Shaping a minibinder to a PRD domain

A protein surface that mixes greasy and charged side chains poses a double problem. A binder has to cover the hydrocarbon closely while finding partners for any polar groups it takes away from water. Our target, a PRD domain-containing protein from Pasteurellaceae, offered such a surface, mostly on helices. All structures here were computed, so every effect on binding is a prediction rather than a measurement.

The target sequence: MQRFEILYQAKMIDKPVLHLISQLRQQLLQSGIDCKMSQVEMLLTHLAMALMRIRQNNIETVGLDAQSMQEIQSSEVYPQLLAYHHNMLALIQAEFPDLVIPESENSYLIANWYSLSLIRADCFKPIVLS

The starting binder, 75 residues long: SERKRELAREIEERLRRVRFKGGFQQDSGFLLKHFLENASEEQLEKLLEALERAKNFFEVSEAVARAISEFEESQ

Backbone model:
Amino acid sequence: MQRFEILYQAKMIDKPVLHLISQLRQQLLQSGIDCKMSQVEMLLTHLAMALMRIRQNNIETVGLDAQSMQEIQSSEVYPQLLAYHHNMLALIQAEFPDLVIPESENSYLIANWYSLSLIRADCFKPIVLS
Amino acid sequence: SERKRELAREIEERLRRVRFKGGFQQDSGFLLKHFLENASEEQLEKLLEALERAKNFFEVSEAVARAISEFEESQ
Repeated sequence: MQRFEILYQAKMIDKPVLHLISQLRQQLLQSGIDCKMSQVEMLLTHLAMALMRIRQNNIETVGLDAQSMQEIQSSEVYPQLLAYHHNMLALIQAEFPDLVIPESENSYLIANWYSLSLIRADCFKPIVLS
Repeated sequence: SERKRELAREIEERLRRVRFKGGFQQDSGFLLKHFLENASEEQLEKLLEALERAKNFFEVSEAVARAISEFEESQ
């Protein structure tokens, strides 16, 4: 929380983004993910900064490379990872109804979930198809 | 100090070689710059060692996240 107050006071993020970060933090806690972990704090930081870039029309035009995306998409936890990602997109839609997230930025947001899954695999389990 | 500046340059060089394009550096840029300018020699050495062991950009991302969080806790 202190990091995001500093970013807000430095005008790196605004109040709607701060509110969204708070909501996502609560959802992660409810899912059993400790929000004091360095990787969770960095995931939230990446999200906050990406939202500011997108809203300021200053997006990353080149997305994640194909090899890295293939590693993510072939992971056994990819379906569960996407579930977290889609829940996050729903929060973003609620806070910013007209915001369109470019695929280049979307690929980096997905990569942030993958990075977290490498540390908290217990929270990212393969979907069992039967 | 001269040692700290050398360590910071080496960290920046390694991040340049293995980074996510754009997103990684832009998102952490303010925090990383603050870390590189204010962290102790030991904290800089620890990050550099972690970067030397990192095998892909996901491990690089983890190393940076841990270094920044540990620095924040030490303040």

The binder met the target mainly through its second and fourth helices. Each step made a few changes to the parent, the best design up to that point, and was compared with it.

Step 1 made E62N and V64I in helix 4. The short version: better predicted binding. Asn62 rested against the target's Ile119 as glutamate had, but without a charge beside that greasy side chain. The larger Ile64 just reached the target's Met42, where valine had no steady contact. Either could have helped, and both were carried forward.

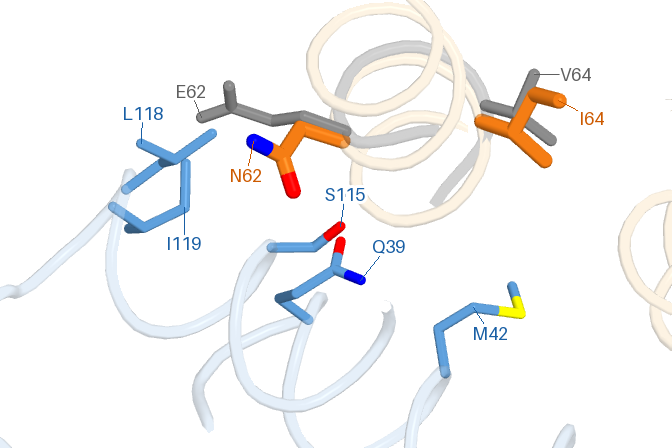
E62N and V64I near the target's Met42 and Ile119, with old side chains gray, new ones orange and target residues blue. In every panel, a dashed line is a polar contact in that particular model; a bond that most other predictions lack is treated as absent in the text.

Step 2 combined F24M and L31I in helix 2 with A65G in helix 4. In this binder, they reduced predicted binding. Met24 lay against the target's His46 and Tyr108 but lost a backbone hydrogen bond to His46, while Ile31 added contact with the target's Leu7. Gly65 gave up alanine's snug fit against the target's Ser38, Gln39 and Met42. Glycine also tends to destabilize helices, making it a plausible culprit.

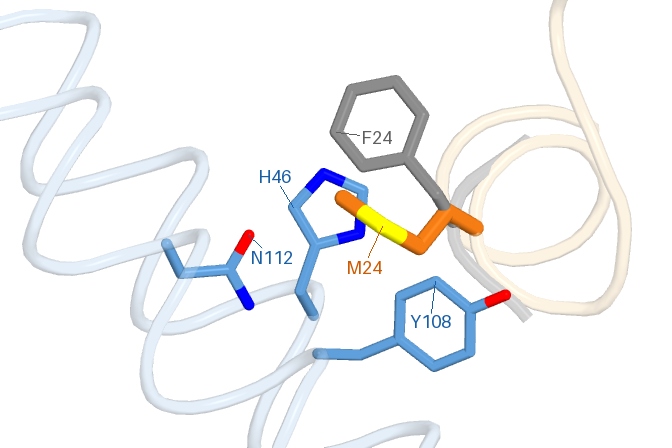
F24M with the target's His46, Tyr108 and Asn112.

Step 3 tried F58M, I64T and I68V, all in helix 4. This variant was predicted to bind far less strongly. Phe58 had nestled among the target's Ser68, Glu71, Ile72, Ala111, Tyr114 and Leu118. Methionine kept only Tyr114 and Leu118, adding Ser115. The smaller Thr64 and Val68 both lost the target's Met42, so hydrophobic contact thinned in two places.

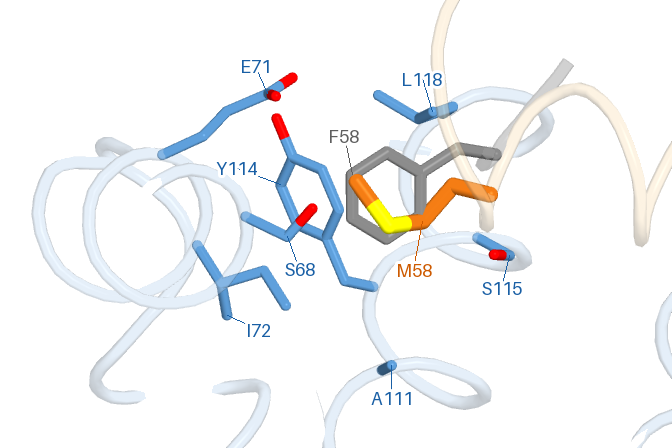
F58M with the target's Ser68, Glu71, Ile72, Tyr114 and Leu118.

Step 4 brought Q26R and D27S to helix 2. With these, predicted affinity rose sharply. Gln26 had no steady partner in the parent. Arginine formed a salt bridge with the target's Glu60 and hydrogen bonds to Asn58 and the backbone of Asn58 and Ile59, which apparently outweighed lying against the like-charged Arg53. Ser27 traded aspartate's salt bridge to that arginine for a hydrogen bond and kept its bond to the target's His46. The pair entered the parent.

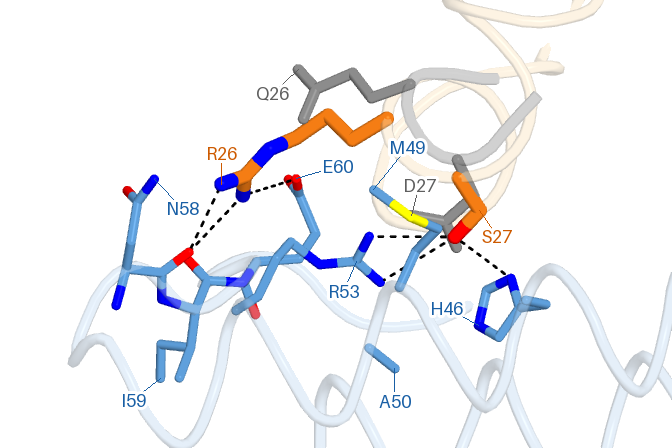
Q26R and D27S with the target's His46, Arg53, Asn58, Ile59 and Glu60.

Step 5 made G22S in the loop before helix 2, along with R26E and F58L. The short version: much worse predicted binding. Ser22 gained a hydrogen bond to the target's Glu60, but Glu26 lost arginine's whole network and put a negative charge near that same glutamate. Leu58, like methionine, reached only the target's Tyr114, Ser115 and Leu118.

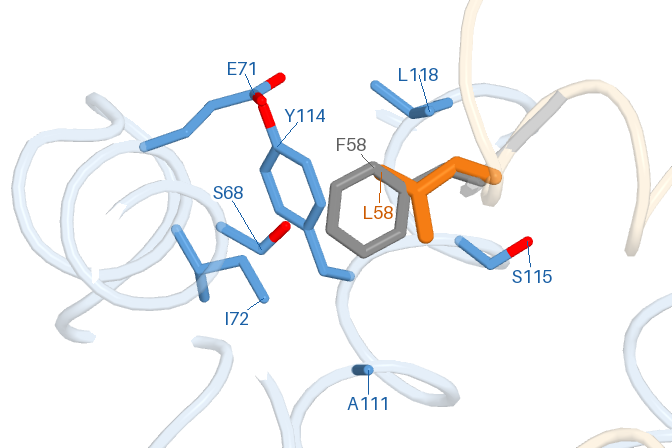
F58L with the target's Ile72, Tyr114, Ser115 and Leu118.

Step 6 paired F24R with F58Y. In this binder, they cut predicted binding severely. Arg24 lost phenylalanine's light contacts around the target's His46 and Tyr108. Tyr58 differed from its predecessor by only a hydroxyl, yet it too lost the target's Ser68, Glu71, Ile72 and Ala111, suggesting that an aromatic ring alone was not enough.

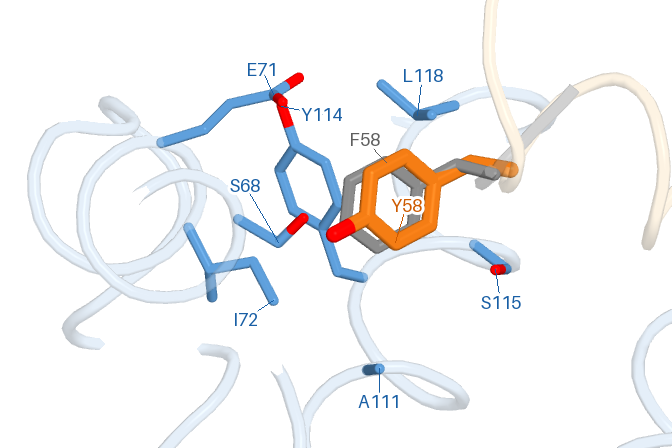
F58Y with the target's Ser68, Glu71, Ile72, Ala111 and Tyr114.

Step 7 introduced the loop change K21I, plus A65K and E72K in helix 4. The variant was expected to bind far more weakly, and its position on the target was too uncertain to read contacts from. Lys21 had no steady partner to lose. Lysine may have been too long for Ala65's spot, however, and Lys72 reversed a charge that had paired with the target's Arg3.

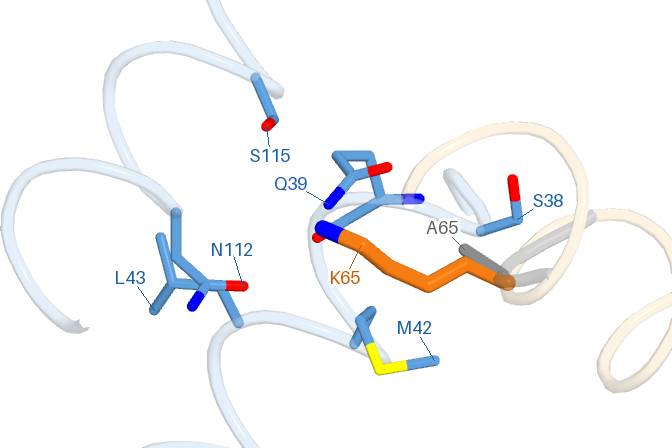
A65K laid onto the parent's pose, near the target's Ser38, Gln39 and Met42.

Step 8 tested S27T, F58I and R66K. With these, computed affinity fell steeply. Thr27 kept the hydrogen bond to the target's His46 and touched Thr45, but lost Arg53 and Met49. The branched Ile58 reached only the target's Tyr114 and Ser115. Lys66, in helix 4, grazed the target's Ser38 just as arginine had, so the other two changes were likelier causes.

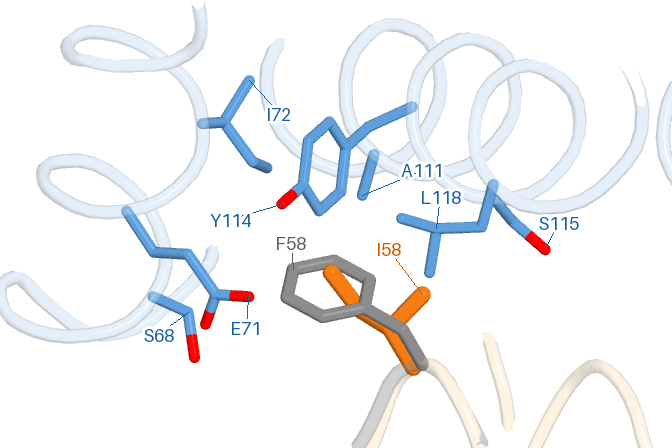
F58I with the target's Ile72, Tyr114, Ser115 and Leu118.

Step 9 made S69R and E72D, toward the end of helix 4. The short version: much worse modeled binding. Arg69 exchanged serine's hydrogen bond to the target's Arg3 for one to the Lys36 backbone and a salt bridge with Glu41. The shorter Asp72 kept its salt bridge to Arg3 but no longer lay against it. A looser hold on Arg3 may have mattered, though the contacts hardly explained so large a drop.

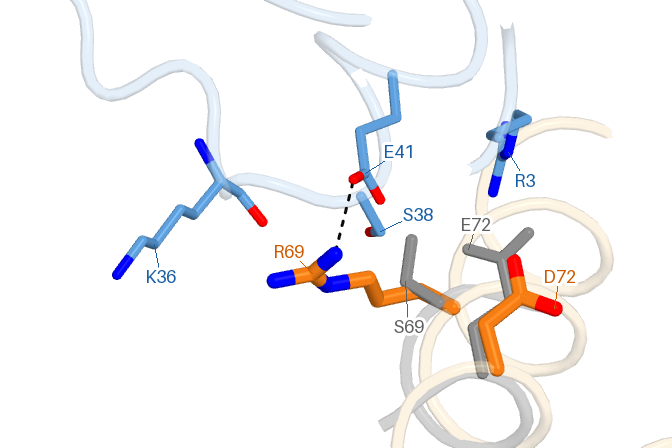
S69R and E72D with the target's Arg3, Lys36, Ser38 and Glu41.

Step 10 combined the loop change R19H with A65L. In this binder, they greatly reduced predicted binding. His19 lost arginine's salt bridge to the target's Asp65. Leu65 still touched the target's Gln39 and Met42 but left Ser38, and the binder's Ser27 lost its hydrogen bond to the target's His46. The extra bulk may have nudged the binder out of place.

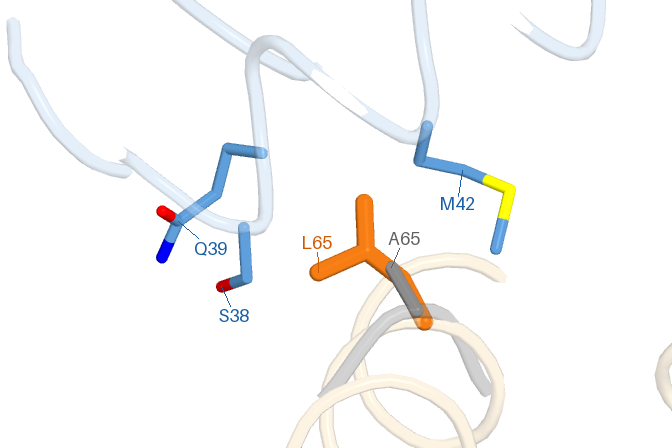
A65L with the target's Ser38, Gln39 and Met42.

Step 11 tried K21Q and S27F. This variant was predicted to bind much less strongly. Position 21 had no steady contact either way. Phe27 leaned on the target's His46 but, lacking a hydroxyl, lost the hydrogen bonds to His46 and Arg53, as well as contact with Met49. The neighboring Arg26 also let go of the target's Ile59 backbone. A large ring seemed ill suited to this polar spot.

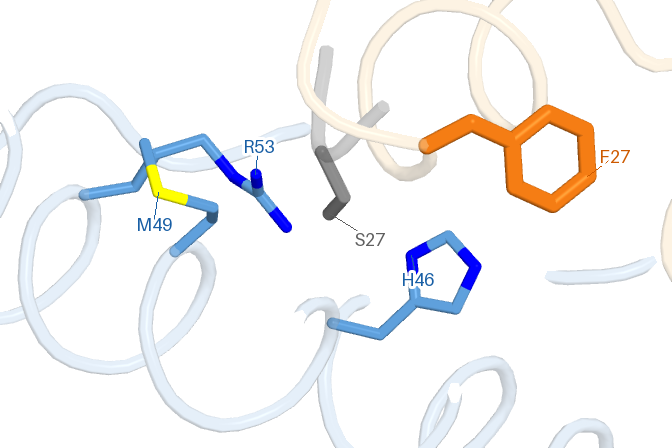
S27F with the target's His46, Met49 and Arg53.

Step 12 made G23S in helix 2, together with E72Q. With these, predicted affinity stayed about where it was. Ser23 settled against the target's Tyr108, which glycine had only brushed. Gln72 replaced the salt bridge to the target's Arg3 with a hydrogen bond, so the charge may have been dispensable, unless the two changes offset each other. Neither was kept.

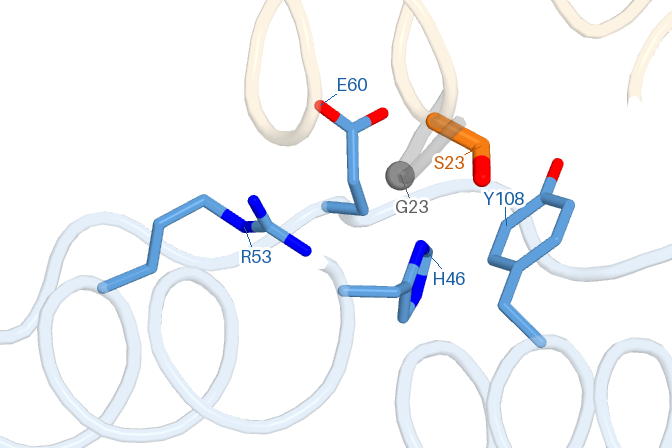
G23S with the target's His46, Arg53, Glu60 and Tyr108.

Step 13 paired L31E with E72D. The short version: worse predicted binding. Glu31 formed a salt bridge with the target's Arg3 but gave up leucine's contact with Leu7, and Asp72 no longer held Arg3. The binder's Phe30 also lost the target's Met12. In effect, a salt bridge had moved at the expense of hydrophobic contact.

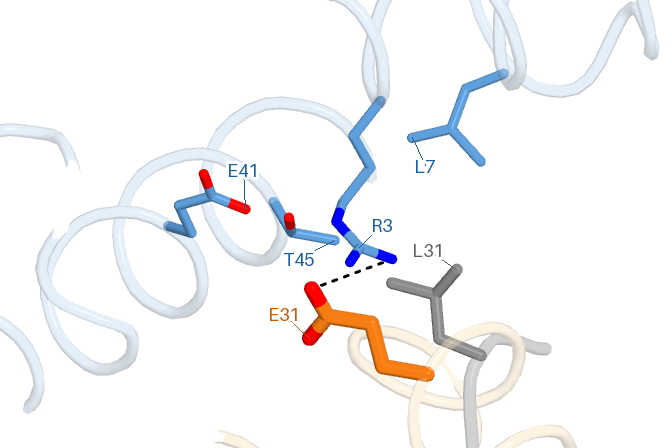
L31E with the target's Arg3, Leu7, Glu41 and Thr45.

Step 14 brought back F24M, now with S28I in helix 2 and A50S in helix 3. In this binder, they boosted predicted binding. Met24 only skimmed the target's His46 and Tyr108, and position 50 had no steady contact before or after. Ile28 met the target's Met42 as serine had, but with a greasy side chain better suited to methionine, and the binder's Ile64 closed in on Met42 too. That was a plausible source of the gain, though no change was tested alone. All three were carried forward.

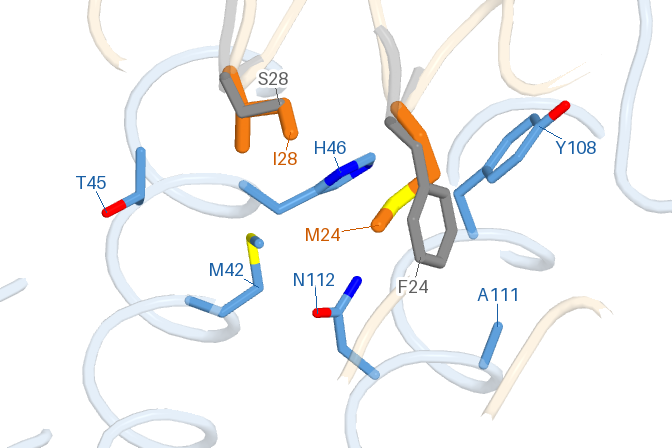
F24M and S28I with the target's Met42, His46 and Tyr108.

Step 15 restored three starting residues through M24F, S27D and N62E. The variant was expected to bind far less strongly. Phe24 rested on the target's His46, Glu62 stayed on Ile119, and Asp27 regained its salt bridge to Arg53. Meanwhile, the binder's Arg26 lost hydrogen bonds to the target's Arg53 and Ile59. Serine at 27 may have suited that neighboring arginine better than aspartate did.

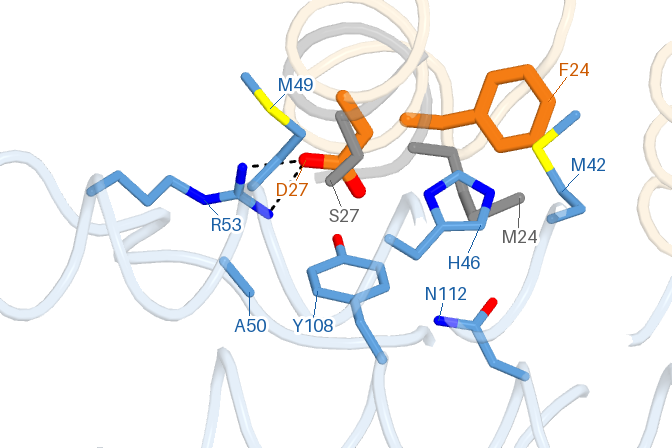
S27D and M24F with the target's His46, Met49, Arg53 and Tyr108.

Step 16 tested Q25A in helix 2 with R66E. With these, computed affinity was essentially unchanged, and the parent stayed. Neither residue at position 25 had a steady partner. Glu66 gained a hydrogen bond to the target's Ser38, which arginine had merely grazed, but small losses elsewhere, including the binder's Asn62 leaving the target's Ile119, may have cancelled it.

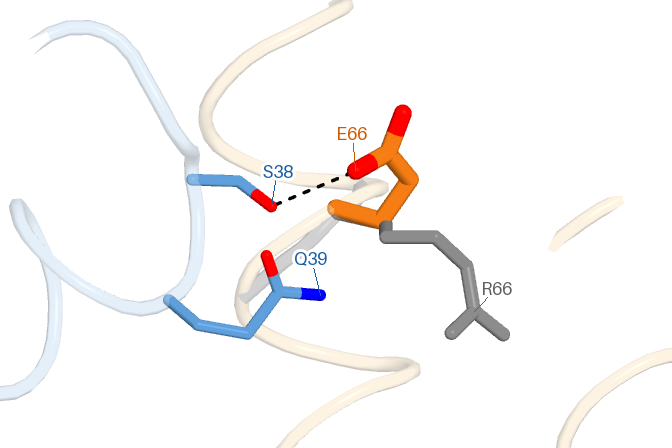
R66E with the target's Ser38 and Gln39.

Step 17 made I68L and S69D. The short version: no real change in predicted binding. Leu68 sat more firmly against the target's Arg3 than isoleucine had, and Asp69 rested on the target's Ser38 as serine had. This end of helix 4 seemed to accept modest substitutions, and neither was adopted.

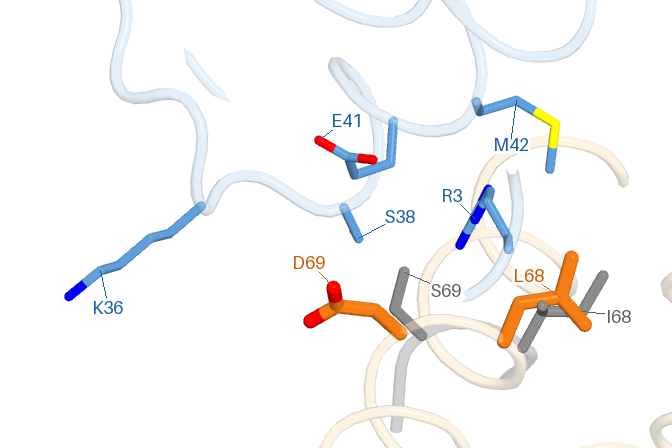
I68L and S69D with the target's Arg3, Ser38 and Met42.

Step 18 combined F57I, R66E and E70D in helix 4. In this binder, they did little to predicted binding and were set aside. Ile57 lost phenylalanine's contacts with the target's Leu64 and Tyr108 and only brushed Ser68, but the binder's Phe58 picked up Leu64, perhaps compensating. Glu66 again bonded to the target's Ser38, while position 70 remained without a steady partner.

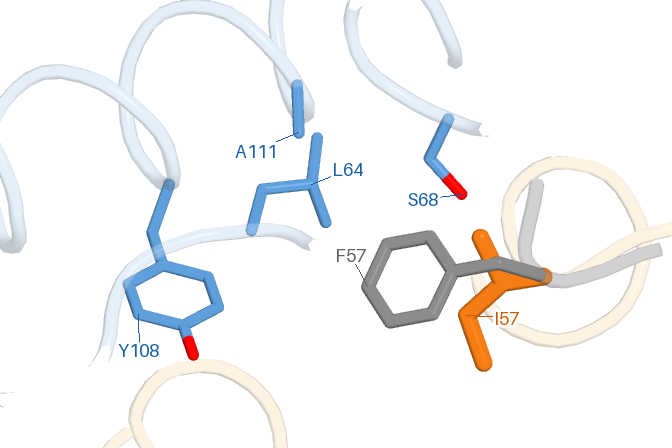
F57I with the target's Leu64, Ser68, Tyr108 and Ala111.

Step 19 tried R26H and S69T. This variant was predicted to bind less strongly. Thr69 kept serine's contact with the target's Ser38. His26 still lay against the target's Arg53 and hydrogen bonded to Glu60, but the salt bridge and the bonds to Asn58 and Ile59 were gone. Shorter and mostly neutral, histidine apparently could not stand in for arginine.

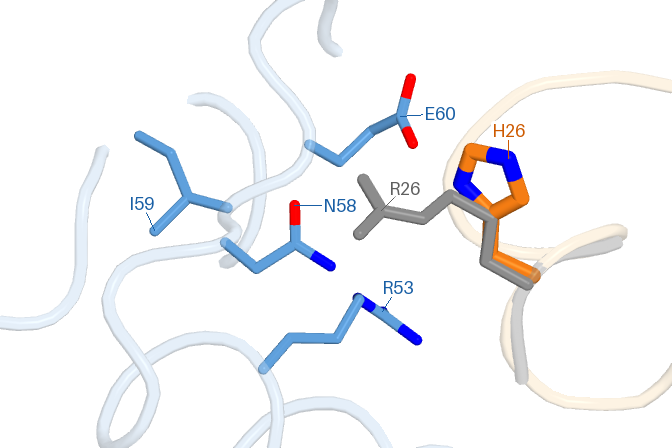
R26H with the target's Arg53, Asn58, Ile59 and Glu60.

The best design overall came from step 14 and carried F24M, Q26R, D27S, S28I, A50S, E62N and V64I. It was predicted to bind far better than the starting binder, with a confidently modeled interface.

Its sequence: SERKRELAREIEERLRRVRFKGGMQRSIGFLLKHFLENASEEQLEKLLESLERAKNFFEVSNAIARAISEFEESQ

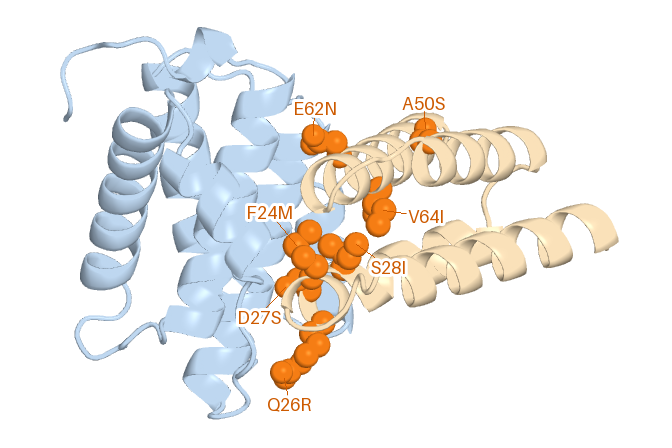
The final complex, with the target pale blue, the binder pale orange and side chains that differ from the start as orange spheres.

Since changes always came in groups, the lessons for single positions were inferences. On helix 2, the predictions favored a long, positive hydrogen bond donor, Arg26, for the target's loop from Asn58 to Glu60, beside a small, polar Ser27 for the target's His46 and Arg53. They also favored greasy side chains, with the binder's Phe30 and Leu31 by the target's Leu7, Met12 and Arg3, and its Ile28 joining Ile64 over the target's Met42.

On helix 4, they favored Phe58 between the target's Ile72 and Tyr114, a compact Ala65 against the target's Ser38, Gln39 and Met42, and perhaps a neutral Asn62 by the target's Ile119. Position 72 fared best with glutamate or glutamine, both long enough to engage the target's Arg3, while positions 25, 57, 66 and 70 appeared more forgiving. The predictions argued against replacing Phe58, putting glycine or bulk at 65, making 26 or 31 acidic, enlarging 27, or placing a positive charge at 69 or 72.